Tuning a nanobody against a bacteriocin immunity protein

The target is a bacteriocin immunity protein from Enterobacterales, and the binder is a 125-residue nanobody. None of these designs has been made or tested; structures and binding effects alike are predictions.

Target: MSREELVNYLEYLINKYVPSEKKEVFSSRLSKDDIPVKDILSDFNELAVDSIEDADGALIRDIYFHFC

Starting nanobody: QVQLVESGGGSVQAGGSLRLSCAASGTTSNIFEYGWFRQAPGKEREGVAALDLKYGREYYADSVKGRFTVSLDNAKNTVYLQMNSLKPEDTALYYCAAVDKSKKKYMMEGNVAYWGQGTQVTVSA

The two are predicted to dock like this:
Amino acid sequence: MSREELVNYLEYLINKYVPSEKKEVFSSRLSKDDIPVKDILSDFNELAVDSIEDADGALIRDIYFHFC
Amino acid sequence: QVQLVESGGGSVQAGGSLRLSCAASGTTSNIFEYGWFRQAPGKEREGVAALDLKYGREYYADSVKGRFTVSLDNAKNTVYLQMNSLKPEDTALYYCAAVDKSKKKYMMEGNVAYWGQGTQVTVSA
């Protein structure tokens, strides 16, 4: 998984699931040289999201096992 | 409510193979996903592999893809990690993990409902 693919996938998840007032806190970390994937996914996981679609859960696992 | 017991760890030379087992007991019908994590000395615990029971999807760390295979024997409630072409970098304490419906339905360290005690794998150069 390339950096460009990683950023695109994380932006997709952030835009879809993160509340508007928190999106910049998540997105601002995507521009770092060493993207803190584990921290971003941990913070994402702490959100009170009632349902993550099955395909998005699969995407989260793919990102997690590539980088964490 | 669920107990996970790992076995099959040991010492092997580089290029060798091991198969880890994780016997699950208790209320295992609620488990949604099994996984394997590992922790080397002085490092954070990292995900190795996971098996989604609903869709049968397998997930692997890049460092183990093509060398490790996760599988489940439903009759024995036993999860396996077949480790081939082992490298010294694979040396770690290996943990079995399970996620049930009491947590979010995807395998991440923070979502793990049940952990095993771990089994040591040591790979010599």

Residues are numbered sequentially along each chain. The nanobody sits on a mostly helical surface. Its CDR3 lays Tyr106, Met107 and Met108 against a largely hydrophobic stretch that includes the target's Leu41, Ile52, Ile60, Tyr64 and Phe65. CDR2 meets the target's Asp54 and the helix from Ala58 to Phe65, CDR1 reaches its Arg61, and framework residues hold its Lys38, His66 and Cys68. Each mutant is compared with the parent sequence, the best design so far.

Mutant 1. According to the prediction, isoleucine in place of Val112 makes the binder worse at holding the target. Neither side chain at this CDR3 position touches the target steadily. Elsewhere, binder Arg57 trades its salt bridge with target Asp62 for contact with Ala58, so the cost may be indirect.

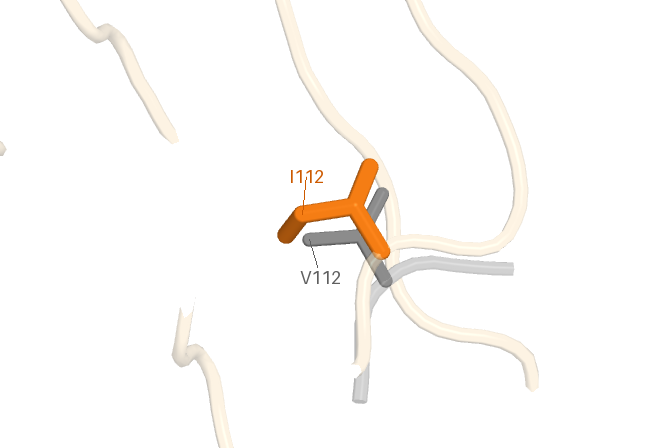
Isoleucine (orange) replaces Val112 (gray), with no target residue, blue in these close-ups, near enough to draw. Throughout, dashed lines are the polar contacts of just the one model drawn; the text follows the consensus of the predictions, so the two can differ.

Mutant 2. With tyrosine in place of Met108 and aspartate in place of Asn111, the predicted bond with the target is weaker than the parent's. Met108 normally nestles against the target's Leu41, Asn45 and Tyr64, while Asn111 hydrogen-bonds to that same Asn45. The mutant has no reliable pose, so either the rigid ring or the new charge could be responsible.

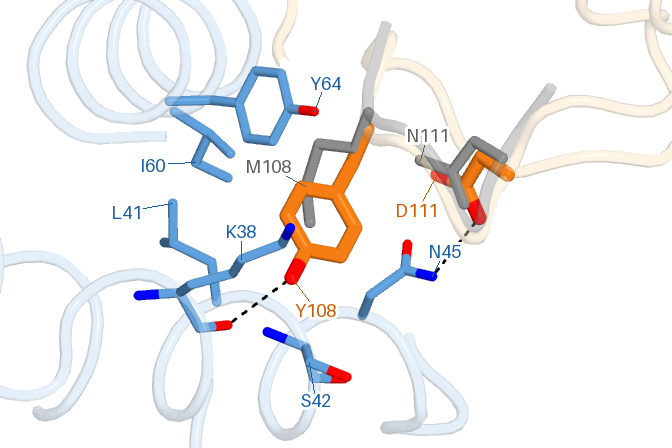
Tyr108 and Asp111 with the target's Leu41, Asn45 and Tyr64.

Mutant 3. For this binder, leucine in place of Phe32 with glutamine in place of Met107 is predicted to hinder binding severely. Phe32 in CDR1 has no steady target contact, whereas Met107 rests on the target's Phe65. Polar glutamine may suit that ring poorly, but the mutant's placement is uncertain and neither mutation is isolated.

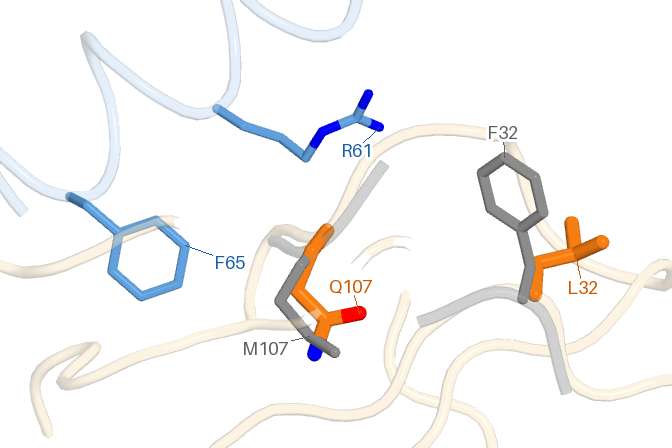
Leu32 and Gln107 with the target's Arg61 and Phe65.

Mutant 4. Phenylalanine in place of Tyr106, with arginine in place of Asn111, honestly looks like a step backward in the model. Phe106 keeps tyrosine's contacts with the target's Ile52, Ile60 and Arg61 and adds others. Arg111 swaps a hydrogen bond to target Asn45 for a salt bridge with Glu46, while binder Phe37 leaves target Tyr64. New contacts need not outweigh lost ones.

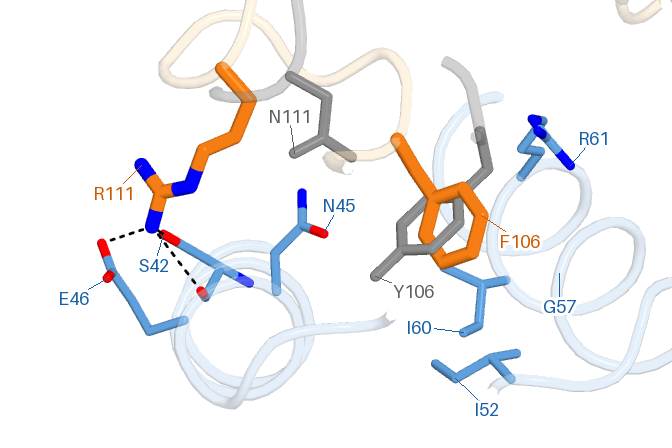
Phe106 and Arg111 with the target's Asn45, Glu46, Ile52, Ile60 and Arg61.

Mutant 5. For tryptophan in place of Arg57 and valine in place of Asn111, the computed verdict is destabilizing for binding. Trp57 leans on the target's Ala58 instead of pairing with its Asp62, and Val111 touches its Asn45 without hydrogen-bonding. Nonpolar contact probably compensates poorly for these polar links.

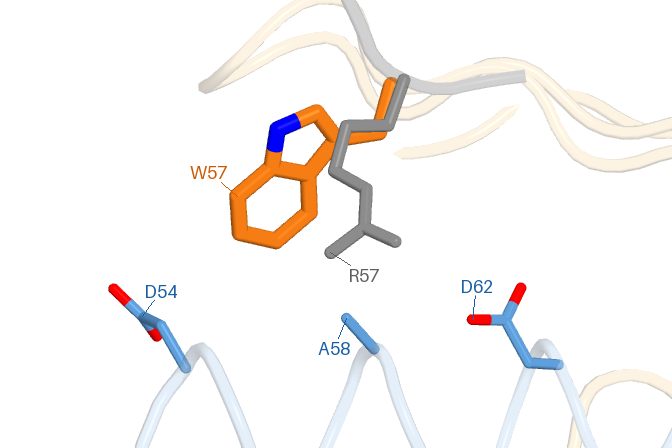
Trp57 with the target's Asp54, Ala58 and Asp62.

Mutant 6. It would seem that arginine in place of Lys104 and histidine in place of Tyr106 leave predicted affinity far lower. Lys104 has no steady partner in this parent, but Tyr106 covers the target's Ile52, Ile60 and Arg61. A smaller, more polar ring may cover them poorly, though no dependable pose emerges to show it.

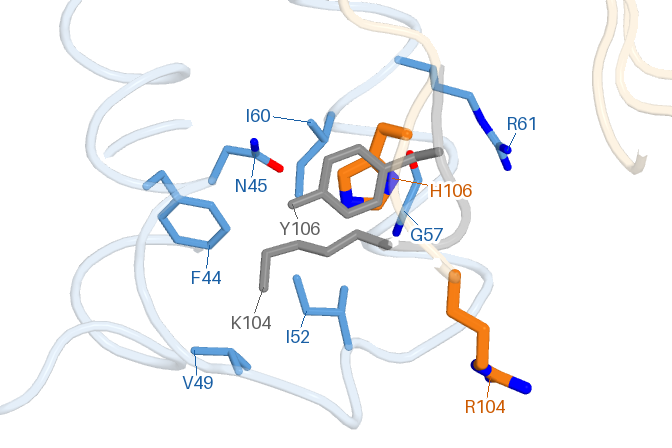
Arg104 and His106 with the target's Asn45, Ile52, Ile60 and Arg61.

Mutant 7. According to the prediction, tryptophan in place of Tyr59 makes the binder better at holding the target. This CDR2 position keeps its contacts with the target's Ala58, Arg61, Asp62 and Phe65 and gains a hydrogen bond to that Asp62. Indole offers both a broad face and an NH donor, which plausibly suits this mixed surface. The mutant becomes the parent sequence.

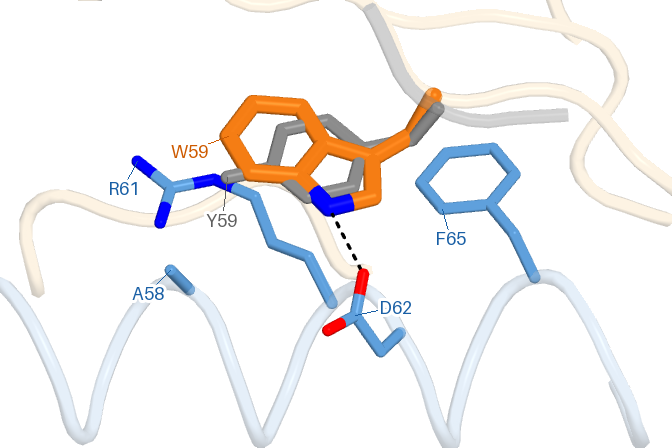
Trp59 with the target's Ala58, Arg61, Asp62 and Phe65.

Mutant 8. In the variant with tryptophan in place of Ala50 and lysine in place of Arg57, modelled binding is much weaker than the parent's. Ala50 lies against the target's Phe65, and Arg57 pairs with its Asp62. The complex cannot be placed with confidence, but crowding by tryptophan is a reasonable suspicion.

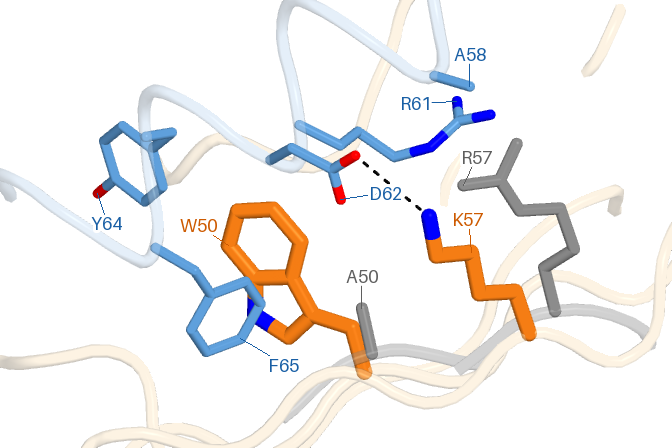
Trp50 and Lys57 with the target's Ala58, Asp62 and Phe65.

Mutant 9. Threonine in place of Asp52 with leucine in place of Tyr106 is expected to hinder binding greatly. In the current parent, Asp52 forms a salt bridge with target Arg61, and Tyr106 adds a hydrogen bond to target Asn45 to its packing. The mutations remove both the charge and the aromatic side chain, and the uncertain pose leaves their shares unknown.

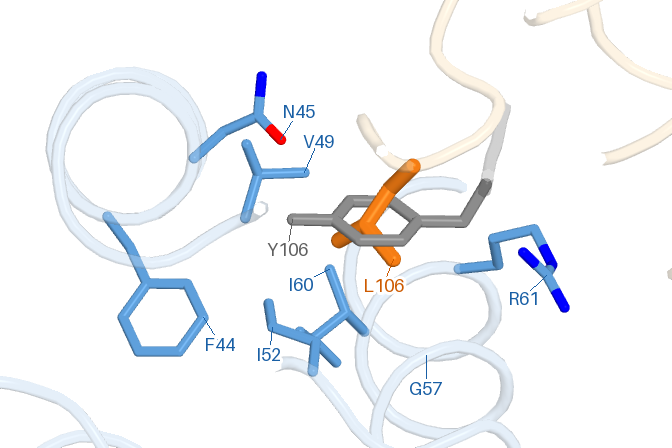
Leu106 with the target's Asn45, Ile52, Ile60 and Arg61.

Mutant 10. Tryptophan in place of Lys104 looks like a long step backward in the prediction. In this parent, Lys104 touches the target's Asn45 and hydrogen-bonds to its backbone. No trustworthy pose is found for the mutant; a bulky, neutral ring presumably stands in badly for a flexible, charged donor.

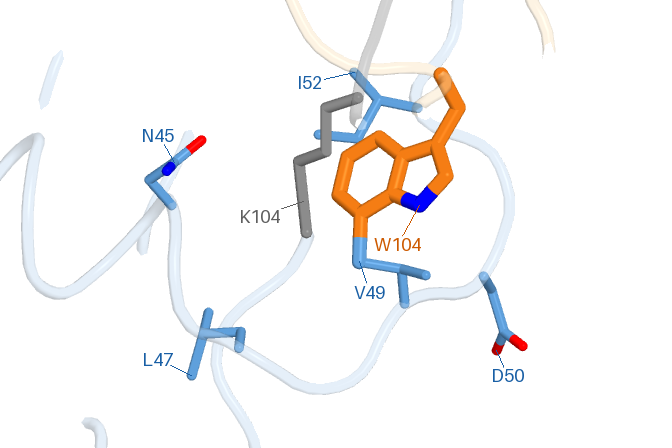
Trp104 with the target's Asn45, Val49 and Asp50.

Mutant 11. For serine in place of Tyr106 and proline in place of Asn111, the predicted verdict is strongly destabilizing for binding. Both original residues hydrogen-bond to the target's Asn45. Serine is probably too small to cover the target's isoleucines, and proline may distort CDR3, but the mutant's position remains unresolved.

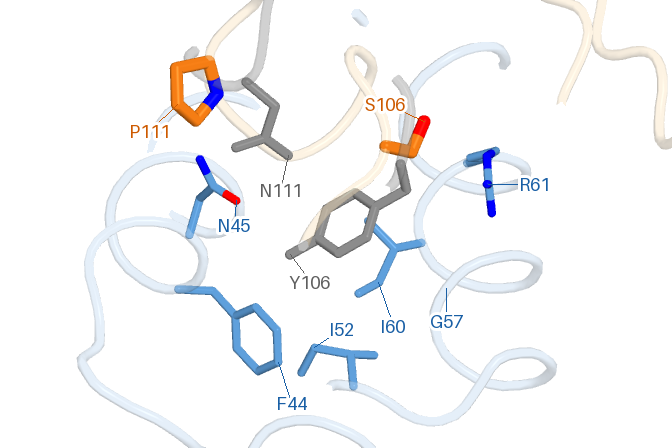
Ser106 and Pro111, laid onto the parent's pose, with the target's Asn45, Ile52 and Ile60.

Mutant 12. It would seem that lysine in place of Arg57 and arginine in place of Lys104 leave computed affinity higher. Lys57 gives up the salt bridge and only grazes the target's Ala58 and Asp62. Arg104 extends its backbone hydrogen bonding from target Asn45 to Ala48 and Asp50, and binder Glu109 gains a salt bridge with target Lys38.

Arginine's multiple donors could explain the gain, though neither mutation appears alone. Both are carried into the new parent sequence, which suggests that their partners did the damage in mutants 6 and 8.

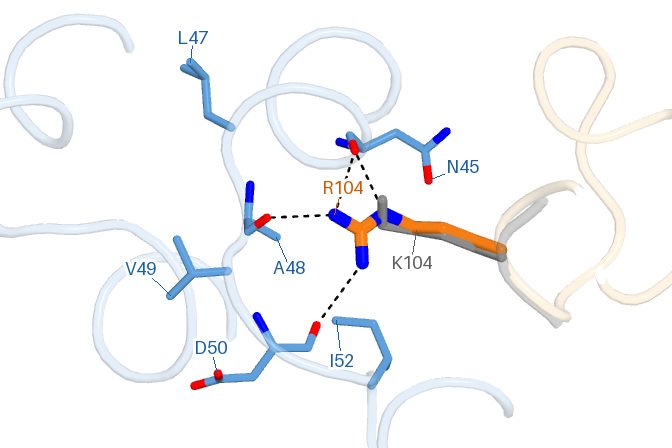
Arg104 with the target's Asn45, Ala48 and Asp50.

Mutant 13. According to the prediction, tyrosine in place of Trp59 makes the binder much worse at holding the target. This reversion keeps the packing but loses the hydrogen bond to target Asp62, and binder Arg104 lets go of target Asp50. Lys57 picks up a salt bridge to that Asp62, apparently too little compensation. Tryptophan is thus preferred in two backgrounds.

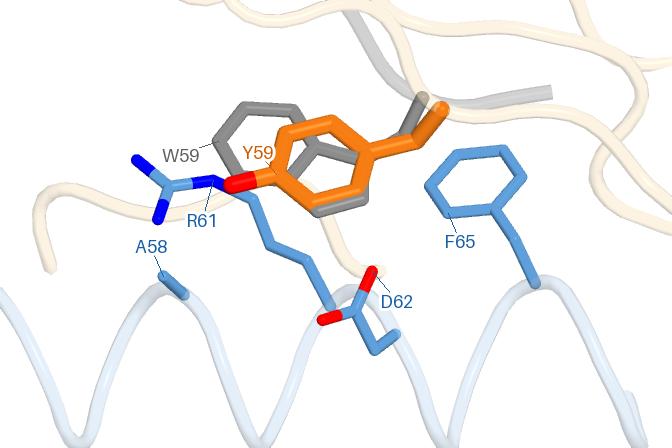
Tyr59 with the target's Ala58, Arg61, Asp62 and Phe65.

Mutant 14. With leucine in place of Ala50 and alanine in place of Lys54, the modelled bond with the target is far weaker than the parent's. Leucine may crowd the target's Phe65, and alanine cannot keep lysine's salt bridge to its Asp54. Without a credible pose, the two effects stay entangled.

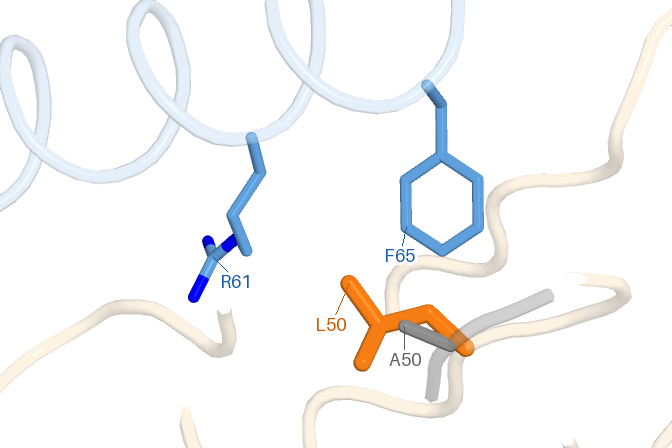
Leu50 with the target's Arg61 and Phe65.

Mutant 15. For this binder, asparagine in place of Glu33 is predicted to hinder binding sharply. Glu33 in CDR1 lies against the target's Arg61 and forms a salt bridge with it; the shorter, neutral asparagine manages only a hydrogen bond. Binder Lys105 also loses its backbone hydrogen bond to Arg61, and Tyr55 its packing on target Asp54. Glutamate's charge and reach both seem to matter.

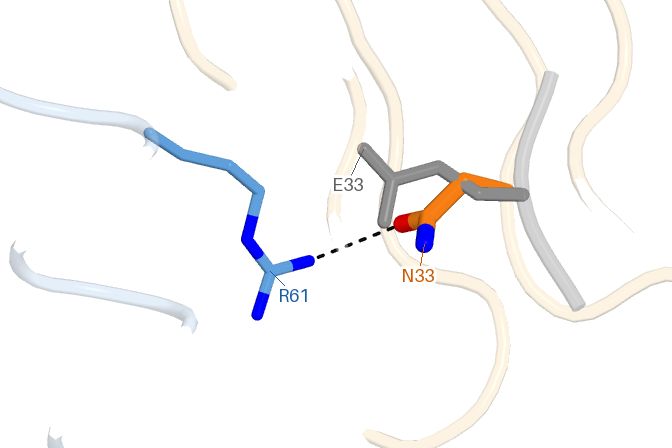
Asn33 with the target's Arg61.

Mutant 16. Arginine in place of Lys54, with leucine in place of Glu109, frankly looks like a major step backward in the model. Lys54 pairs with the target's Asp54, while Glu109 pairs with its Lys38 and makes a backbone hydrogen bond to its Tyr64. Leucine's lack of charge is one possible cause, but the pose is too uncertain to clear arginine.

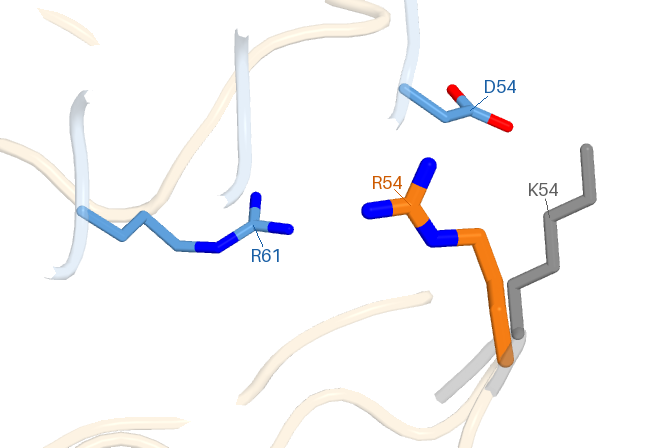
Arg54 with the target's Asp54 and Arg61.

Mutant 17. For valine in place of Ala50 and isoleucine in place of Met108, the computed verdict is heavily destabilizing for binding. Val50 still touches the target's Phe65, but binder Met107 no longer does. Ile108 keeps the target's Asn45 and Tyr64 yet misses its Leu41, and binder Arg104 loses target Asp50. The branched side chains may fit less snugly, though neither can be singled out.

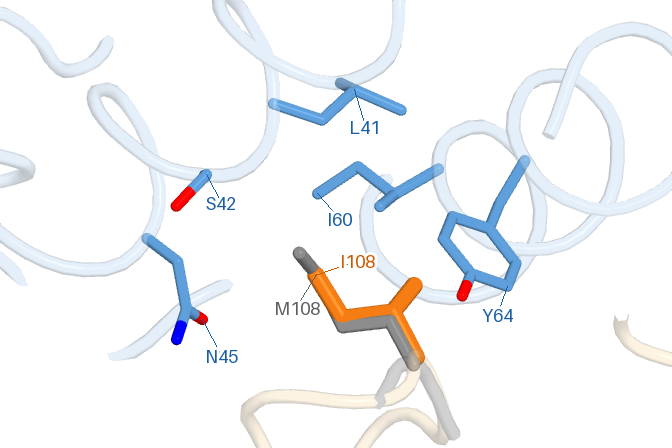
Ile108 with the target's Leu41, Asn45 and Tyr64.

The best design overall is mutant 12, which carries Lys57, Trp59 and Arg104. Its interface is modelled with confidence, and its predicted binding is far better than the starting design's.

Final nanobody: QVQLVESGGGSVQAGGSLRLSCAASGTTSNIFEYGWFRQAPGKEREGVAALDLKYGKEWYADSVKGRFTVSLDNAKNTVYLQMNSLKPEDTALYYCAAVDKSKRKYMMEGNVAYWGQGTQVTVSA

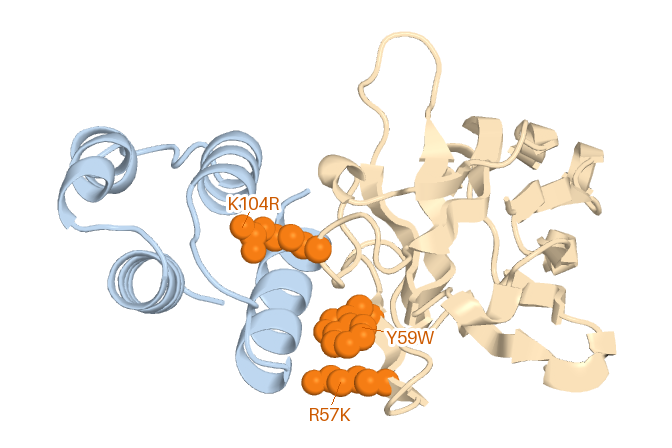
The final complex, with the target pale blue, the binder pale orange and the changed side chains as orange spheres.

The predictions favor tryptophan at binder position 59, covering the target's helix and hydrogen-bonding to its Asp62, and glutamate at 33, facing its Arg61. They also favor arginine at 104, a donor to the backbone around the target's 45 to 50, when accompanied by lysine at 57.

Evidence from paired mutations is less direct. It supports keeping the binder's Tyr106 over the target's isoleucines, flexible methionines at 107 and 108, a small Ala50 against target Phe65, and a neutral, polar Asn111 beside target Asn45. The binder's Asp52, Lys54 and Glu109 supply charges complementary to the target's Arg61, Asp54 and Lys38. The predictions discourage removing those charges, adding bulk at 50, shrinking the ring at 106, placing tryptophan at 104, or assuming that a position without target contacts, such as 112, is free to change.